Student: The target is a four-helix bundle copper-binding protein from Pseudomonadota: MSQSSHSEHATQTCIDACNLCHQICLHTAMTHCIETSGKHVKAKHLRLMINCAEICQTTGNFQLTGSHFLPRLYELCAEICEACAAECDEIGDMNDCAVACQKCADRCRQMLGAQQ

The starting binder is an antibody Fv, numbered sequentially along each chain: VH: QVQLQQSDAELVKPGASVKISCKASGYTFTDYDMHWAKQKPEQGLEWIGYIDPENGNTKYNEKFKGKATLTADKSSSTAYMQLNSLTSEDSAVYFCKREGVSHWGQGTTLTVSS VL: DIQMTQSPASLSVSVGETVTITCRASENIYRLVAWYQQKQGKSPQLLVYAARYLGDGVPSRFSGSGSGTQYSLKINSLQSEDFGSYYCQHRVDDPLTFGGGTRLEIK

Co-folded model of the target and the binder:
């Protein structure tokens, strides 16, 4: 019971992080990067942000369905989120996005460790 | 090539004010916030705040509110920091830094001496 | 405010040695940490960002690592040009505080 309850809490925490990262990446890409402070942001970075938003939403949905593909998806999601966070930090003025991406990556890696 | 050229060293008396400049080139000045930092040998680096050159919005470290005033001039691509009511504690090297992880100015040494 | 505790404050080492400098954050900074090198009389220069990514042109003998509240900068096979001061900075939210610095001196 307690191990099962701990697992459910960790899973829900990861789902929440994925959903938030999805929202923040997409919103930041379509506002800051295109319209306000991001006029110099290159297509390559914008593409990475959109890919990050997509993988986070997919990972969240797969967790809700209990997919057997989650270990590989967690690994990919963590890698993309870390890269996205690093690029946001390098460019600057996207701290909220960078933090959300790192939180999502951390939660995905925690889920990988729990499933071993 | 991104370059941030700061104004020359200043020697001033206590109680005075000084205005340090940071002229940007090699990029669109209004696309990035401009940050400022203070460095004393014994205290290391301290973040002062930033200004958004597009709209003039500022954010300050609480420690420097009332001490520092940040402004920017779009037409000259120059950011400014004014320091008021100078004391010997304000003697330091001051850096401008473009938002992000790279691109620092060369530093401006301020000496406050009676 | 997030505090960054950097150690050691200074080191005396020889060319060719390997050095590790550490920063501890007062709370999770989600690997959003930059490391800077500052040579005497010069401005700080980026070495590492986001805990482990090298800045442009930075030699591969520099590396960063860490997670949570504990972070490190490692310098393998020190060169004579590596002597100077090193600073960490968290980049999570304002104020973007720095560690106290590490002065690296030739022995």
């Amino acid at each position: 019971m307690s191990q099962s309850s701990h697992s459910e809490h960790a899973t829900q925490t990861c789902i929440d992080a994925c959903n938030l990262c999805h929202q923040i990446c997409l919103h930041t890409a379509m506002t800051h990067c295109i319209e306000t402070s991001g006029k110099h942001v290159k297509a390559k970075h914008l593409r990475l942000m959109i890919n990050c938003a997509e993988i986070c939403q997919t990972t969240g949905n797969f967790q809700l369905t209990g997919s057997h593909f989650l270990p590989r998806l967690y690994e990919l999601c963590a890698e993309i989120c870390e890269a996205c966070a690093a690029e946001c930090d390098e460019i600057g003025d996207m701290n909220d996005c960078a933090v959300a991406c790192q939180k999502c990556a951390d939660r995905c890696r925690q889920m990988l460790g729990a499933q071993q | 090539q991104v370059q941030l050229q700061q104004s020359d060293a200043e020697l001033v008396k206590p109680g005075a004010s000084v205005k340090i400049s940071c002229k940007a080139s090699g990029y669109t000045f209004t696309d990035y916030d401009m940050h400022w930092a203070k460095q004393k040998p014994e205290q290391g680096l301290e973040w002062i705040g930033y200004i958004d050159p597009e709209n003039g919005n500022t954010k300050y470290n609480e420690k420097f509110k009332g001490k520092a005033t940040l402004t920017a001039d779009k037409s000259s691509s120059t950011a400014y920091m004014q320091l008021n009511s100078l004391t010997s504690e304000d003697s330091a090297v001051y850096f401008c830094k473009r938002e992000g992880v790279s691109h620092w100015g060369q530093g401006t040494t301020l000496t406050v001496s009676s | 405010d997030i505090q960054m505790t950097q150690s050691p404050a200074s080191l005396s080492v020889s060319v060719g040695e390997t050095v590790t400098i550490t920063c501890r954050a007062s709370e999770n900074i989600y690997r959003l940490v930059a490391w800077y090198q500052q040579k005497q009389g010069k401005s700080p220069q980026l070495l590492v960002y986001a805990a482990r990514y090298l800045g442009d042109g930075v030699p591969s003998r520099f590396s960063g690592s860490g997670s949570g509240t504990q972070y490190s900068l490692k310098i393998n096979s020190l060169q004579s040009e590596d002597f100077g001061s090193y600073y960490c900075q968290h980049r999570v939210d304002d104020p973007l505080t720095f560690g106290g610095g590490t002065r690296l001196e030739i022995k």

How does it sit?

Tutor: Every structure and change in binding here comes from prediction, not measurement. The Fv lies against a largely helical, acidic surface. Light Arg91 forms a salt bridge with target Asp89, light Arg31 with target Glu82 and Asp106, and light Arg52 with target Glu82. Light Tyr30 and Leu32 cover target Val99 and Gln102, while light Tyr49, Ala50 and Tyr53 surround target Ala86. Heavy Glu99 and Val101 follow the target from Asp89 to a loop at Asp93.

Student: What does heavy D33N do?

Tutor: The modelled interface improves. The aspartate sits near target Asp93, negative against negative. Asparagine, similar in size but neutral, hydrogen bonds to target Asp93 and Lys39, and heavy Asp52 gains a salt bridge to that lysine. Trading repulsion for hydrogen bonds probably outweighs the like-charge approaches that appear elsewhere. This variant becomes the template, the design we build on and compare against.

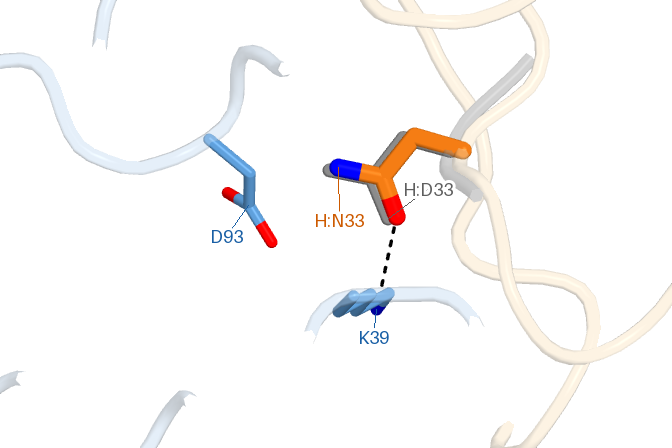
Heavy D33N beside target Lys39 and Asp93, with the old side chain gray, the new one orange and target residues blue. These views use one predicted model apiece and draw its polar contacts as dashes; some don't hold up in repeat predictions, and the text doesn't count them.

Student: And heavy D31N + heavy E99I + light Y53F?

Tutor: The interface deteriorates, so the template stays. Heavy Ile99 still rests on the target loop but cannot make glutamate's hydrogen bond to the Asp93 backbone, and heavy Asn33 loses its bond to that residue. New contacts, heavy Asn31 with target Ser37 and light Phe53 with target Glu82, apparently cannot compensate, though no substitution is isolated.

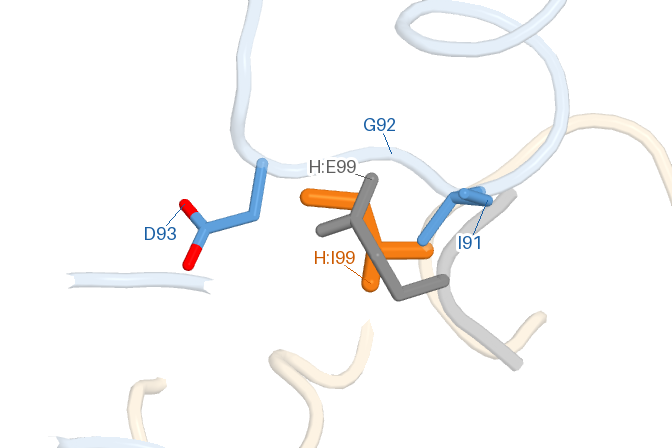
Heavy E99I with target Ile91, Gly92 and Asp93.

Student: What about heavy D31R + heavy Y32F + light Y53F?

Tutor: It deteriorates too. Heavy Asp31 rests against target Gly38, whereas arginine only grazes that stretch. Heavy Phe32 gains target His40 and light Phe53 keeps target Ala86, but heavy Asp52 loses its salt bridge and light Arg91 its hydrogen bond to the target Asp89 backbone. The blame cannot be apportioned.

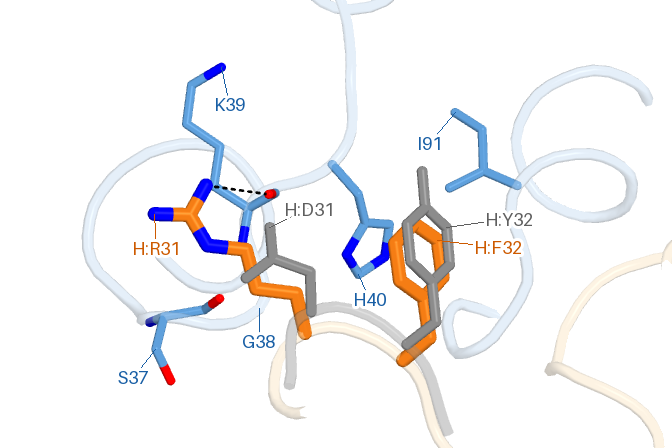
Heavy D31R + heavy Y32F near target Ser37 through His40.

Student: Light D93N?

Tutor: The modelled interface is essentially unchanged, and the template stands. Either side chain only brushes target Asn95. Heavy Asn33 and Asp52 lose their bonds to target Lys39, suggesting those contribute little.

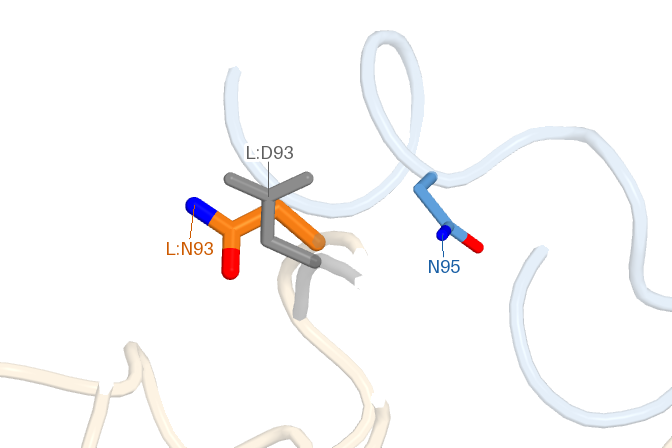
Light D93N beside target Asn95.

Student: How does light L32I + light Y49Q + light R91L fare?

Tutor: It deteriorates sharply, with no reliable placement from which to read new contacts. Leucine cannot reproduce light Arg91's salt bridge to target Asp89, and the other substitutions may disturb packing around target Val99 and Ala86.

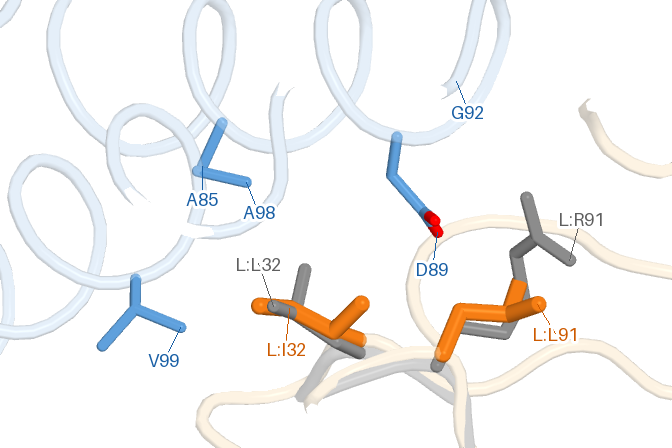
Light L32I + light R91L laid onto the template's pose, near target Asp89, Ala98 and Val99.

Student: Heavy V101P?

Tutor: Here the interface deteriorates. Valine shares a backbone hydrogen bond with target Glu90. Proline still touches that residue but has no amide hydrogen to donate, and the missing bond is the likely cost. Light Arg91 also loses its packing against target Asp89.

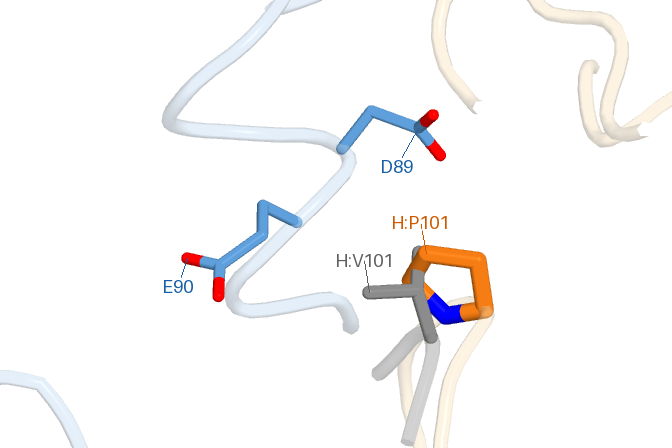
Heavy V101P with target Asp89 and Glu90.

Student: What happens with heavy Y32L + light L32F + light Y53P?

Tutor: A large deterioration follows, and the binding position becomes uncertain. Phenylalanine may crowd the space light Leu32 fills among target Asp89, Ala98 and Val99, while proline removes the ring lying on target Ala86 and could distort its own loop. Both explanations are conjecture.

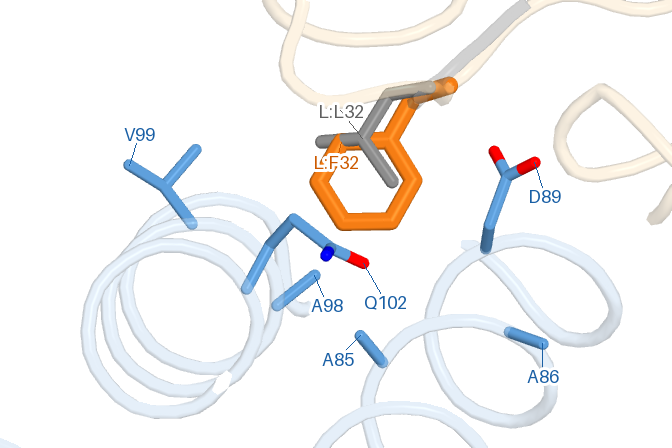
Light L32F among target Asp89, Ala98, Val99 and Gln102.

Student: And heavy G100L + light Y30E + light R91S?

Tutor: The interface deteriorates greatly, leaving no trustworthy pose. Serine cannot supply the salt bridge to target Asp89, and glutamate replaces a ring covering target Val99, Gln102 and Lys103. Leucine may also lack room where heavy Gly100 skims the target.

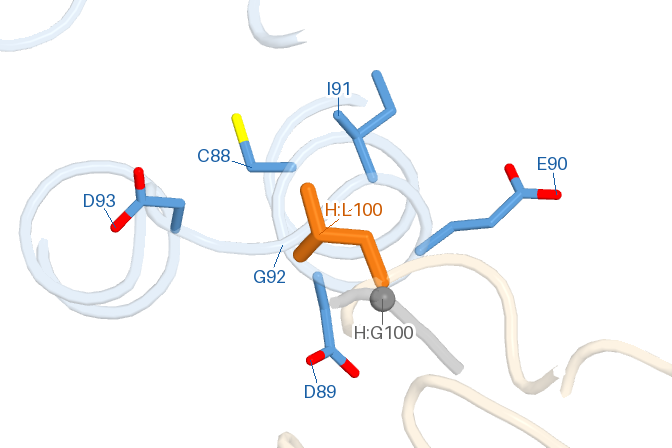
Heavy G100L laid onto the template's pose, beside target Cys88 through Asp93.

Student: Heavy G100D + light Y49H + light R91Y?

Tutor: Again the deterioration is severe and the placement unresolved. Removing arginine and adding aspartate near target Asp89 and Glu90 plausibly turns attraction into repulsion. Histidine also offers target Ala86 a smaller ring than tyrosine does.

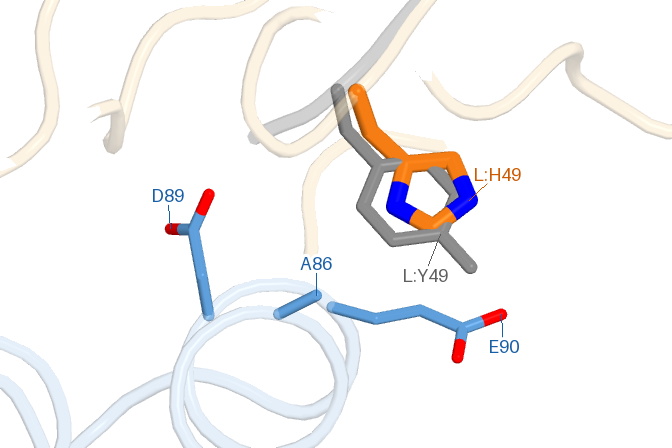
Light Y49H laid onto the template's pose, with target Ala86, Asp89 and Glu90.

Student: What does light D93S do?

Tutor: The interface holds level, so the template is kept. Serine, like aspartate and asparagine, hardly reaches target Asn95, suggesting a peripheral position.

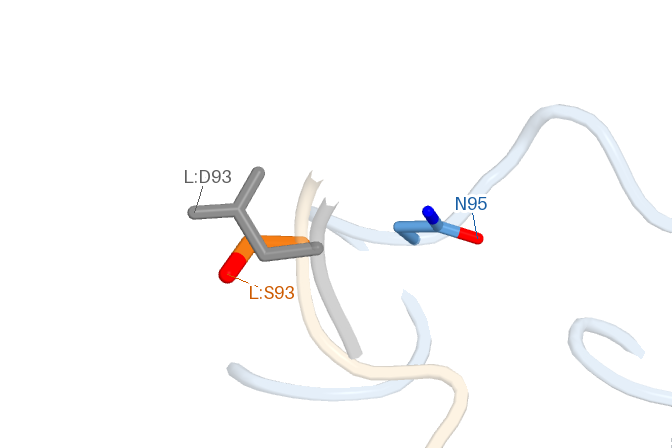
Light D93S beside target Asn95.

Student: Heavy Y32I?

Tutor: There is no appreciable change. Tyrosine grazes target Gly38 and Lys39, whereas isoleucine settles against target His40, and the bonds from heavy Asn33 and Asp52 to that lysine disappear. These effects may cancel or simply be small.

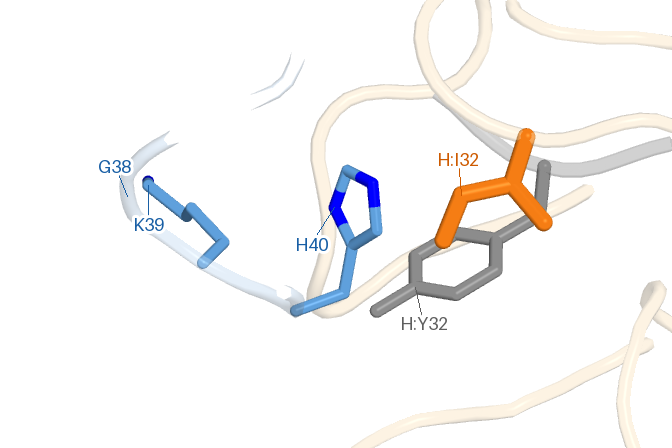
Heavy Y32I near target Gly38, Lys39 and His40.

Student: How about heavy D31P + heavy Y32D + heavy D52L?

Tutor: The modelled interface improves, making this variant the template. Heavy Pro31 rests on target Thr36, replacing aspartate's contact with target Gly38. Heavy Asp32 only brushes the target, and heavy Leu52 has no stable contact. Target Lys39 loses its bonds to heavy positions 33 and 52 and lies near the like-charged heavy Arg98, but gains a backbone hydrogen bond with heavy Glu99. Proline may steady its loop, but the credit belongs to the set.

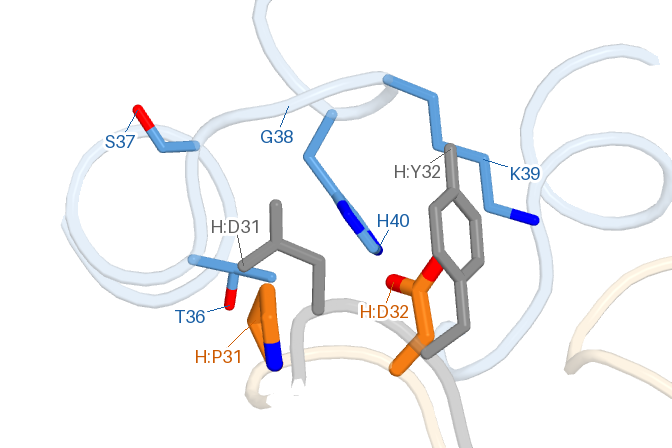
Heavy D31P + heavy Y32D along target Thr36 through His40.

Student: From there, heavy L52N?

Tutor: The interface is much the same, and leucine stays. Neither residue engages the target consistently, which probably explains the indifference.

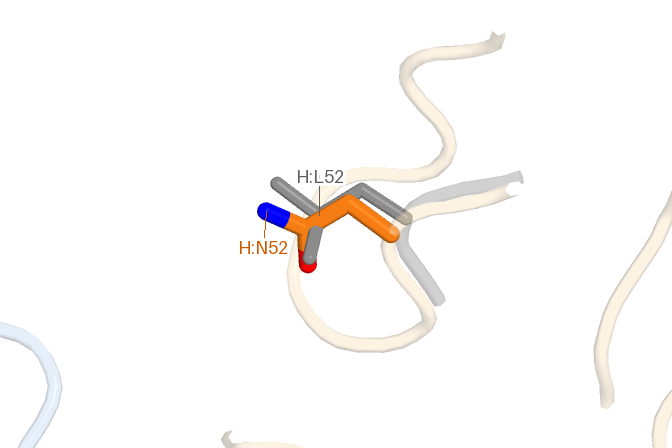
Heavy L52N, with no target residue close enough to draw.

Student: Heavy D32L + heavy E54G + light R52S?

Tutor: It neither improves nor deteriorates, so nothing carries forward. Heavy Leu32 makes fuller contact with target Lys39, and heavy position 54 remains unengaged. Target Glu82 loses its salt bridges to light Arg52 and Arg31, so either they matter little or the new packing offsets them.

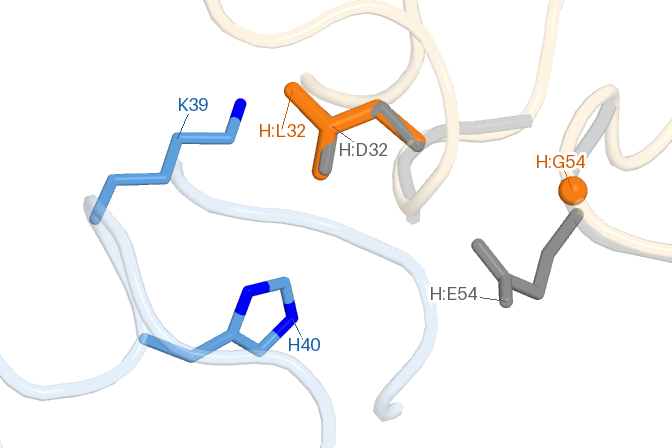
Heavy D32L + heavy E54G with target Lys39 and His40.

Student: And heavy G100R + light A50F + light R91N?

Tutor: The modelled interface deteriorates badly. Light Asn91 hydrogen bonds to target Asp89 and Asn95, heavy Arg100 takes over the salt bridge to target Asp89, and light Phe50 covers more surface than alanine. But the pose shifts, pulling heavy Pro31 off target Thr36 and heavy Glu99 off target Lys39 and Gly92. The added bulk may displace the binder.

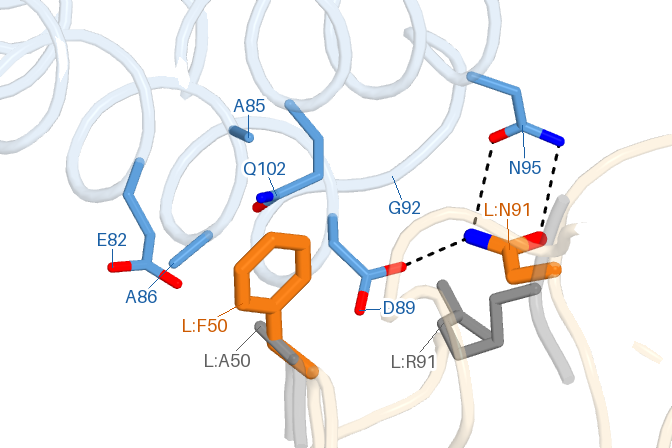
Light A50F + light R91N around target Ala86, Asp89 and Asn95.

Student: Which design comes out best, and what does this target want?

Tutor: The best predicted binder carries heavy D31P + heavy Y32D + heavy D33N + heavy D52L: VH: QVQLQQSDAELVKPGASVKISCKASGYTFTPDNMHWAKQKPEQGLEWIGYILPENGNTKYNEKFKGKATLTADKSSSTAYMQLNSLTSEDSAVYFCKREGVSHWGQGTTLTVSS VL: DIQMTQSPASLSVSVGETVTITCRASENIYRLVAWYQQKQGKSPQLLVYAARYLGDGVPSRFSGSGSGTQYSLKINSLQSEDFGSYYCQHRVDDPLTFGGGTRLEIK

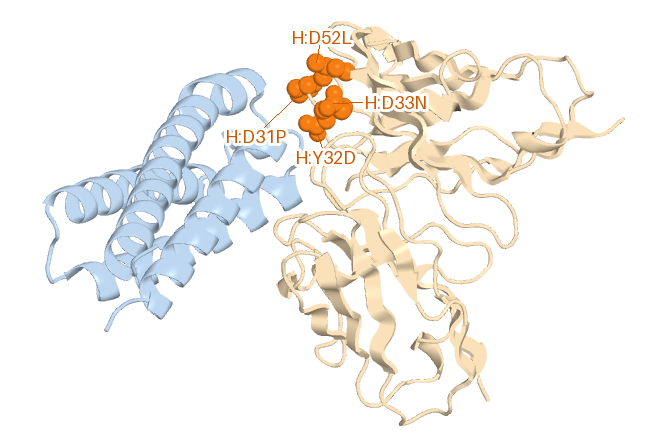
The final complex, target pale blue and binder pale orange, with side chains that differ from the start as orange spheres.

Tutor: The predictions favor a neutral hydrogen-bonding side chain at heavy 33, facing target Asp93, and a residue such as valine at heavy 101 whose backbone can bond to target Glu90. Single substitutions support both.

Less directly, they favor arginine at light 91 against target Asp89, glycine at heavy 100, glutamate at heavy 99, and the snug packing of light Tyr30, Leu32, Tyr49 and Ala50. Every variant replacing light Arg91 deteriorates greatly, though always alongside other substitutions. Heavy Pro31, Asp32 and Leu52 help as a group, while heavy 32, heavy 52 and light 93 tolerate alternatives. The predictions argue against proline at heavy 101, negative charge at heavy 33 and, more tentatively, extra bulk or acidity around target Asp89.